# A nanobody against GroES, side chain by side chain

A methionine on one strand of the bacterial co-chaperonin GroES meets our starting nanobody in two ways: its side chain offers a greasy surface, and its backbone hydrogen-bonds to the CDR3 loop.

The target, GroES: MSNKKLIPIGDNVIVIPVEEELTTASGIIIPDSVSKEKPRKGKVMAVGSGKLLDNGNTQPIPVKEGDIIVFTQYAPTEIKVNNQEYYIVGGHSILAIEADA

The starting nanobody: QVQLVESGGGVVQPGRSLRLSCAASGSTSSILTMGWYRQAPGKQRELVASIKSTGRRTNYADSVKGRFTISRDNSKNTMYLQMNSLKPEDTAVYYCYAKSLDFGEIDLDGPKEYWGQGTQVTVSS

Co-folded model of the target and the binder:
């Protein structure tokens, strides 16, 4: 068993991608190349301790584990480990939290 | 940690329907994928259907396409397998399956896999 962990630092979060299927009325899958500026979604798996401020205090990231967050498609750094893809997203790149009702 | 409990198995005649349920408990919000596997006597366990927790993508074995439907009710943490037009070759023990990642410090060994104890489905006249 590996003892290695992936831990976000600062205002970073680690997410897993949320997959979306795009189809036409005929059921044909629309390739992602048609929608180049489409926002991305991810499920938060880990949250960093927050942004270190000049006064030495830490500003928490306003998201929590389990949240679905929206960010721009070029914001994440992609990491793939053991066939699992992760995105690392900085706090300033987070656009929204997808909420229930 | 995730616990899975199946229900809905039984003995039915060919052409009839059954609905399997799998109740998940524990750290269910960290589940990535759920699904059903089956194992007939003397055969290897095979995937029947799966469903992603972070989307709506489903996958089916060719042998069940058009007859079986997988679905989830997230409010009840329950997955279903609707099995229509059952055939004798569908006779097997059906296992609920889940793959999950823990929140917090991400374990680089990858997602953990969880299995139910299985429920028997027998299709015979």
């Amino acid at each position: 068993m590996s003892n290695k962990k992936l831990i976000p630092i600062g205002d970073n979060v680690i997410v897993i991608p949320v997959e979306e299927e795009l189809t036409t009325a005929s059921g044909i899958i629309i390739p992602d190349s048609v929608s180049k500026e489409k926002p991305r979604k991810g499920k938060v798996m880990a949250v960093g301790s927050g942004k270190l401020l000049d006064n030495g205090n830490t500003q928490p990231i306003p998201v929590k584990e389990g949240d679905i967050i929206v960010f721009t498609q070029y914001a994440p750094t992609e990491i793939k480990v053991n066939n699992q893809e992760y995105y690392i997203v900085g706090g300033h790149s987070i656009l929204a939290i997808e909420a229930d009702a | 940690q995730v616990q899975l409990v199946e229900s809905g198995g039984g003995v039915v005649q060919p052409g009839r329907s059954l609905r399997l349920s799998c109740a998940a408990s524990g750290s269910t919000s960290s589940i990535l994928t759920m699904g059903w596997y089956r194992q007939a006597p003397g055969k290897q366990r095979e995937l029947v259907a799966s469903i992603k927790s972070t989307g709506r993508r489903t996958n089916y074995a060719d042998s069940v396409k058009g007859r079986f439907t997988i679905s989830r009710d997230n409010s009840k943490n329950t997955m279903y397998l609707q099995m229509n037009s059952l055939k004798p070759e569908d006779t097997a023990v059906y296992y609920c399956y889940a793959k999950s990642l823990d929140f917090g410090e991400i374990d680089l060994d990858g997602p953990k896999e969880y299995w139910g104890q299985g429920t028997q489905v027998t299709v015979s006249s």

Every structure and binding change here is computed, not measured. Numbering runs sequentially along each chain, with no antibody scheme. Each trial mutates the template, the best nanobody so far.

## CDR3 and the target's N-terminus

Trial 1 combines L101R, G104L, E105W and L108D, and predicted binding is far worse. The variant has no reliable pose. In the template, G104 hydrogen-bonds to the target's M45 and E65, while L108 rests on its K4, K5 and V81. Crowding the glycine site or charging the leucine site could hurt, but neither is isolated.

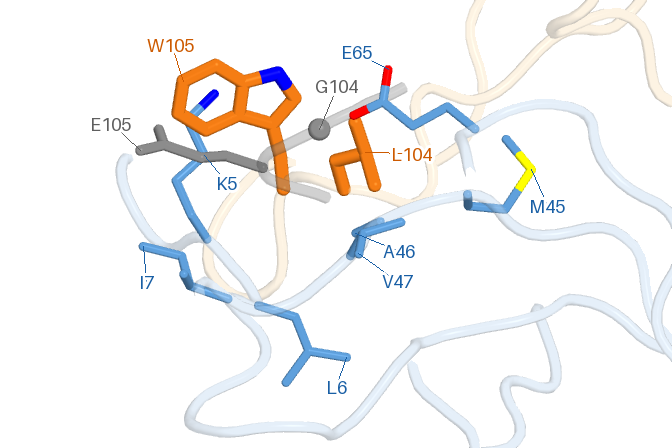
G104L and E105W overlaid on the template's pose near target K5, I7, M45 and E65, with old side chains gray, new ones orange and target residues blue. These views use one predicted model apiece and draw its polar contacts as dashes; a bond that most other predictions lack is treated as absent in the text.

In trial 2, S30G, D102S, E105D and P111A presumably make the binder far inferior to the template. No dependable pose emerges. E105 had lain against the target's K5 and I7, and P111 against its Q84. Shorter side chains might lose that packing, though the blame cannot be assigned.

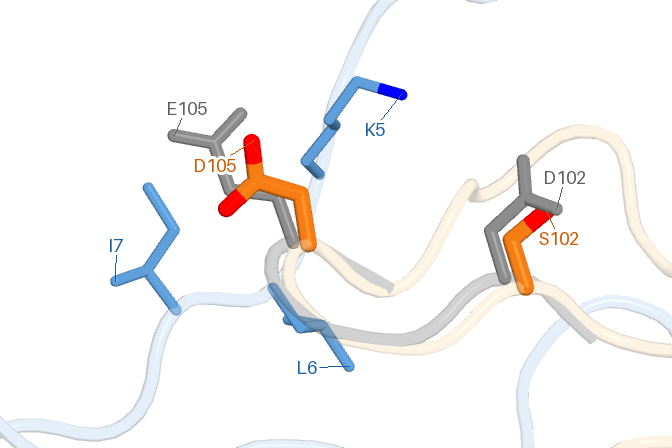
E105D and D102S near target K5, L6 and I7.

Following L108F in trial 3, the complex shows impaired predicted binding. The leucine pairs its backbone with the target's K4 and packs on K4, K5 and V81. A rigid ring may suit that surface less well, but the variant's placement is too uncertain to tell.

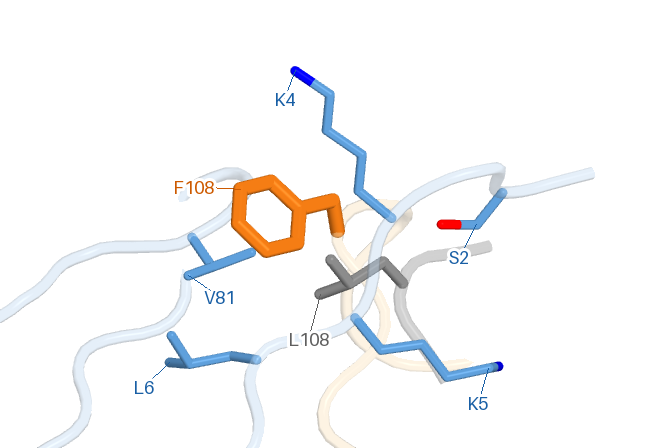
L108F beside target K4, K5, L6 and V81.

Trial 4's G110D seems to hurt modelled binding, and leaves the pose uncertain. The glycine only grazes the target's N82, so contacts explain little. CDR3 may need its flexibility here.

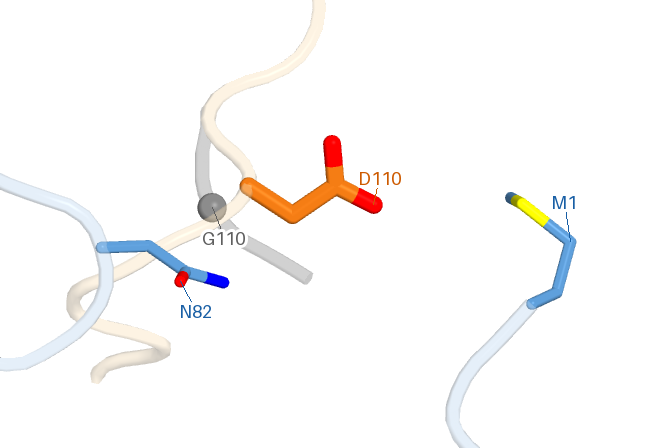
G110D overlaid on the template's pose near target M1 and N82.

## CDR2 beside the target's valine

Trial 5 makes T54A, and predicted binding is up on the template. The CDR2 threonine packed against the target's V18 and K43, whereas alanine just brushes V18 and I68. Perhaps a smaller residue without a hydroxyl settles more easily by these nonpolar side chains. T54A joins the template.

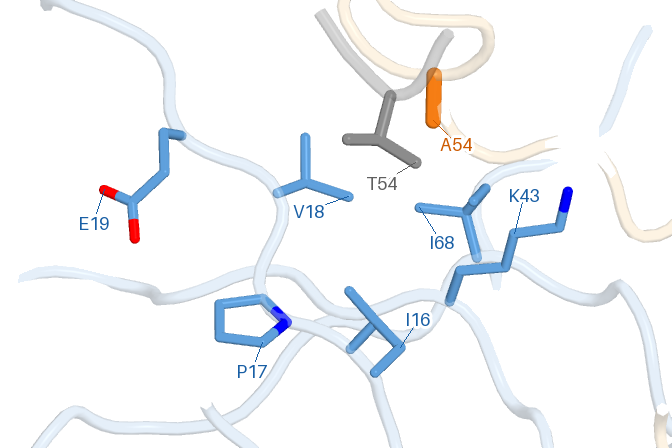
T54A near target V18, K43 and I68.

## Along the CDR3 loop

With I106F in trial 6, the binder's hold is expected to loosen sharply. The isoleucine pairs its backbone with the target's L6 and nestles among L6, I14, M45, A46 and Y86. The variant has no convincing pose, suggesting that this hydrophobic pocket is selective about shape.

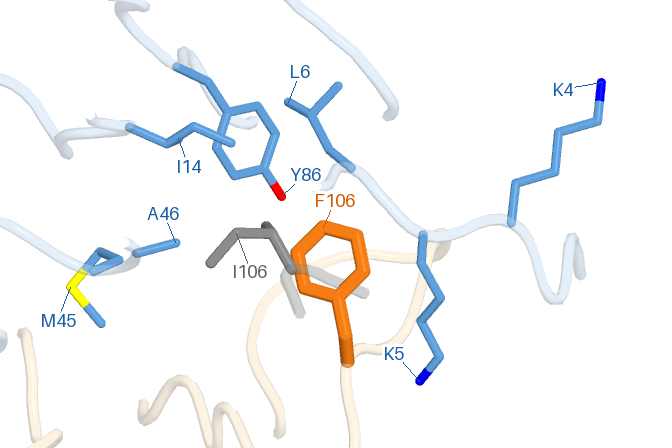
I106F overlaid on the template's pose among target L6, I14, M45, A46 and Y86.

Under trial 7's D107N, predicted binding is worse. The aspartate formed a salt bridge with the target's K5, while neutral asparagine only skims S2, K4 and Y86. The binder's E105 takes over the bridge but leaves the target's I7, which is apparently a poor trade.

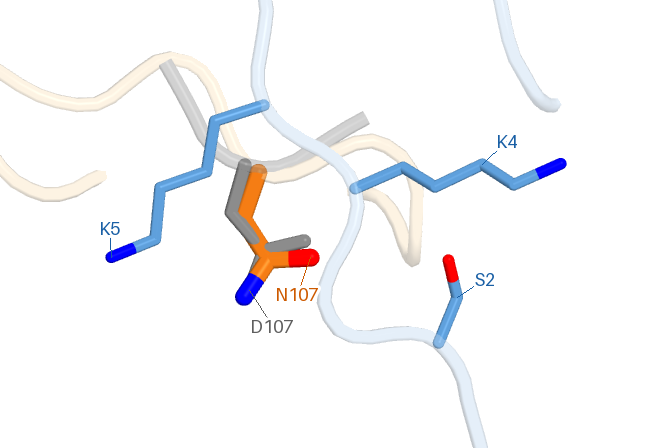
D107N near target S2, K4 and K5.

Trial 8's S53W, L101V, I106R and P111H presumably leave the binder far inferior to the template. No pose is trustworthy. L101 had covered the target's I16, M45 and Y86, and I106 filled the pocket. Putting a charged arginine in that pocket is the likeliest problem, though only one of several.

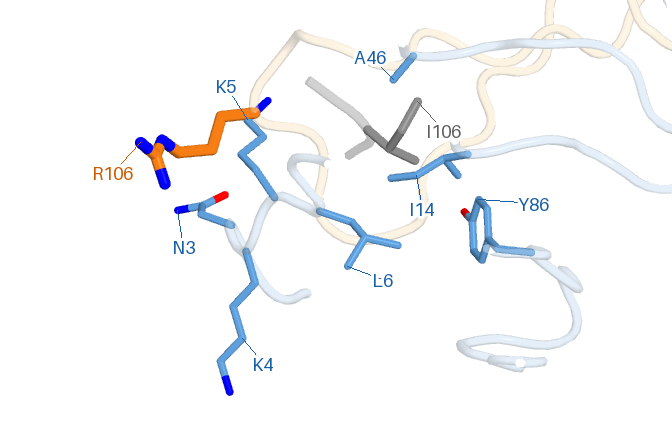
I106R overlaid on the template's pose near target L6, I14, A46 and Y86.

Following D102E in trial 9, modelled binding is severely impaired, and the pose becomes unreliable. The aspartate hardly reaches the target's M45, and glutamate keeps its charge. The contacts do not explain the loss.

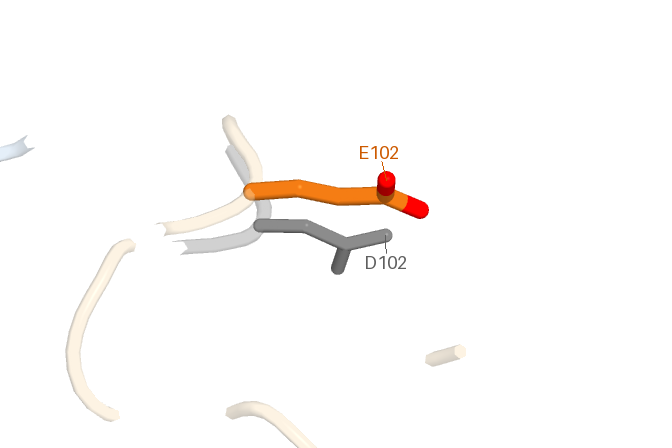
D102E, with no target residue close enough to draw.

Trial 10's D109S seems to help predicted binding. The aspartate leaned on the target's S2, and the serine lightly touches K4 and N82. With no strong new contact, the benefit may come from shedding charge or bulk. D109S is carried forward.

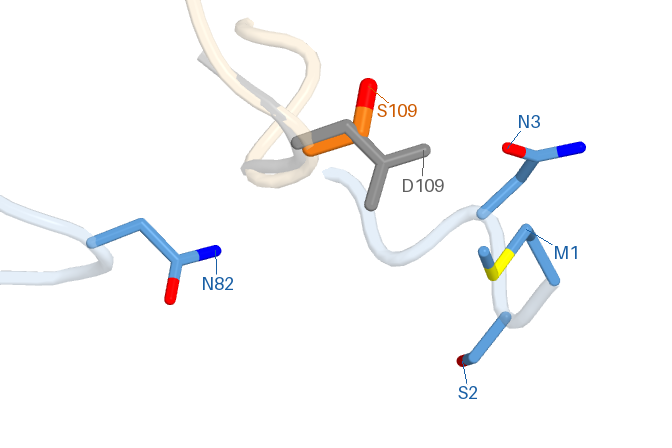
D109S near target M1, S2, N3 and N82.

Trial 11 brings L32W, I106M, L108Q and P111N, and predicted binding is far down. The variant finds no clear pose. L32 had packed on the target's M45, I106 in the pocket, and L108 across K4, K5, L6, V81 and Y86. Reshaping so many nonpolar contacts together plausibly spoils the fit.

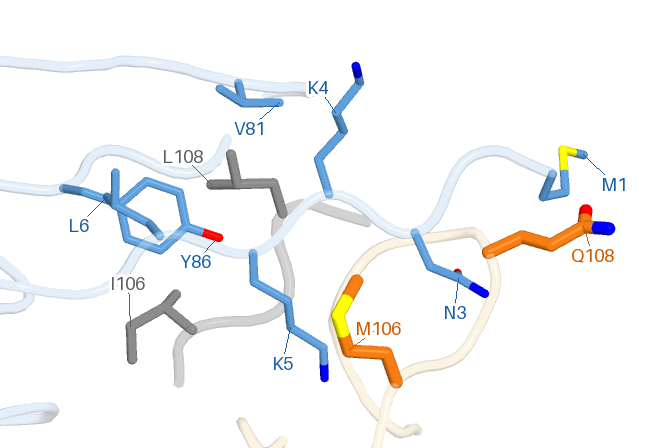
I106M and L108Q overlaid on the template's pose near target K4, L6, V81 and Y86.

## The acidic loop and the rim of the pocket

With S30T, R56T, L101D and E105Y in trial 12, the binder's hold is expected to tighten. R56 had no steady partner, but T56 hydrogen-bonds along the target's acidic loop, to the backbones of E19 and E21 and to E20. D101 trades leucine's packing on the target's I16 and M45 for packing and a hydrogen bond with Y86.

The binder's T30 now rests on target M45, which L32 and I106 leave, and Y105 keeps the contact with target K5 but not I7. The new hydrogen bonds are an attractive explanation, though no mutation can claim the gain alone. All four enter the template.

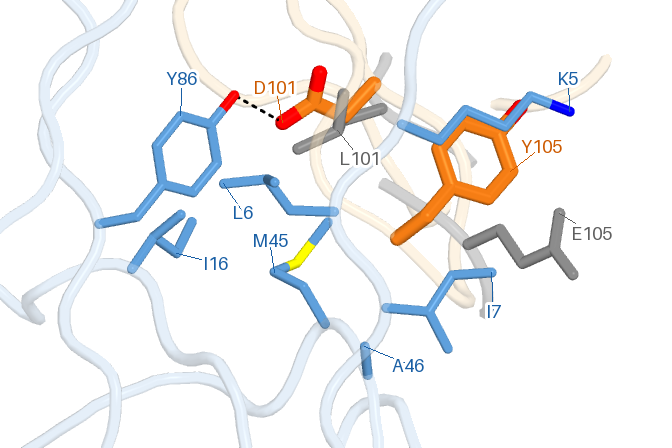
E105Y and L101D near target K5, I7, I16, M45 and Y86.

Under trial 13's T58P, L108F, S109G and P111L, predicted binding is far worse. Proline has neither a backbone NH nor a hydroxyl, and T58's hydrogen bonds to the target's E21 vanish, as does T56's pairing with E19. G109 and L111 loosen their contacts with the target's N82 and Q84. F108 keeps the pairing with target K4 and packs well, so a ring can fit there. The disrupted CDR2 is one suspect.

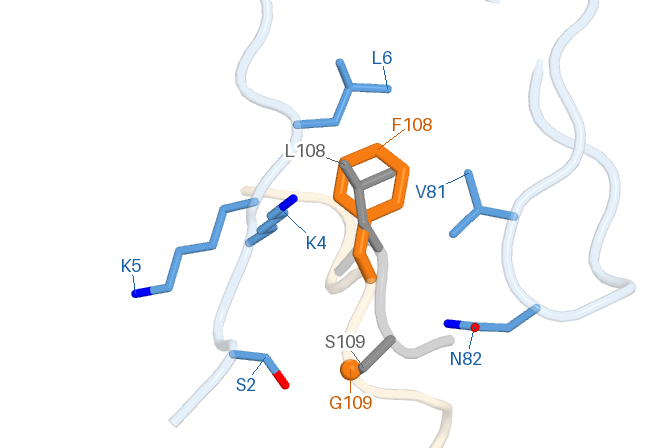
L108F and S109G near target K4, K5, L6, V81 and N82.

Trial 14's Y105N presumably makes the binder inferior to the template. Both residues pack on the target's K5, and the variant even gains a D107 salt bridge to that lysine and a backbone bond from A54 to target E19. Contacts alone do not account for the drop, though tyrosine may cover the lysine's carbon chain better.

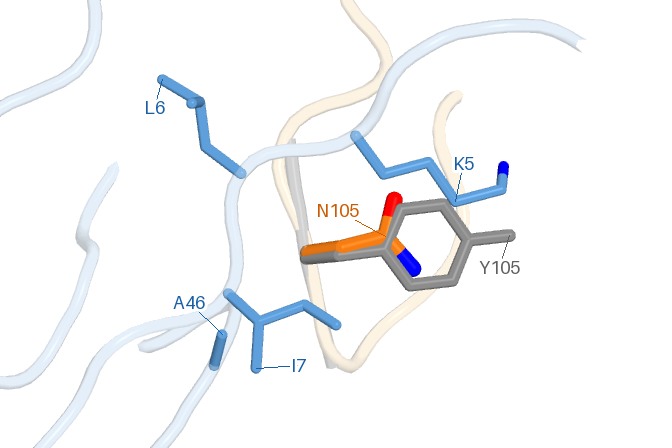
Y105N near target K5, L6 and I7.

Following G55R, T56V, F103W and L108V in trial 15, the complex shows badly impaired predicted binding, with no credible pose. Valine lacks the hydroxyl T56 offered the acidic loop, and tryptophan is bulkier than F103, which lay on the target's M45, E65 and G66. Either could matter, as could enlarging G55 or shortening L108.

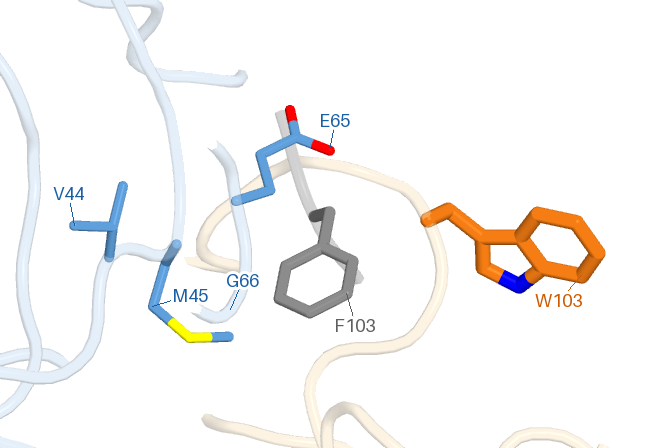
F103W overlaid on the template's pose near target M45, E65 and G66.

Trial 16's S109G seems not to matter for predicted binding. Glycine keeps serine's backbone hydrogen bond to the target's N82, so the hydroxyl looks dispensable. The template retains serine.

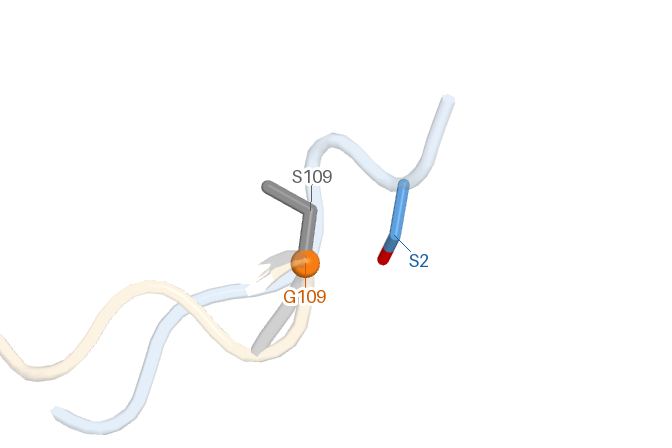
S109G near target S2.

## What the GroES surface asks for

The best design comes from trial 12, carries S30T, T54A, R56T, L101D, E105Y and D109S, and is predicted to bind far better than the start, with a confidently modelled interface.

Its sequence: QVQLVESGGGVVQPGRSLRLSCAASGSTSTILTMGWYRQAPGKQRELVASIKSAGTRTNYADSVKGRFTISRDNSKNTMYLQMNSLKPEDTAVYYCYAKSDDFGYIDLSGPKEYWGQGTQVTVSS

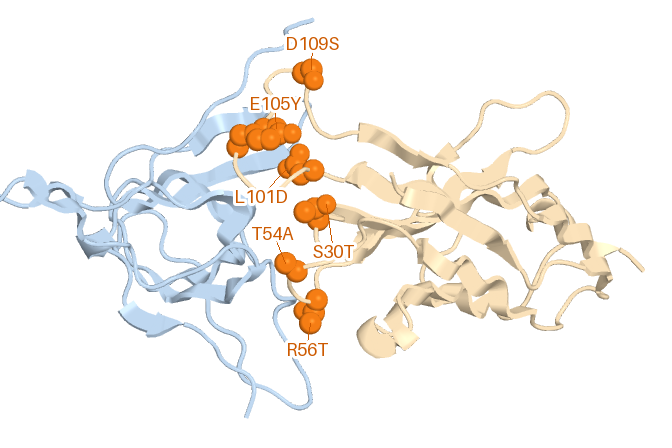
The final complex, with the target pale blue, the binder pale orange and the mutated side chains as orange spheres.

The predictions favor a CDR3 that pairs its backbone with the target's M45, L6 and K4 through G104, I106 and L108. They prefer isoleucine at 106, against the target's L6, I14, I79 and Y86, and leucine at 108. The binder's F103 covers target M45, and tyrosine outdoes asparagine at 105, beside target K5.

Around this core, they favor small residues at binder positions 54 and 109. The best design also has hydrogen-bonding threonines at 56 and 58 for the acidic loop and an aspartate at 101 for target Y86, although these were never tested singly.

The modelled results argue against aromatic rings at 106 or 108, lengthening D102, neutralizing D107 and putting aspartate at 110. Positions 102 and 110 carry a wider warning: a residue that scarcely meets the target is not necessarily free to change.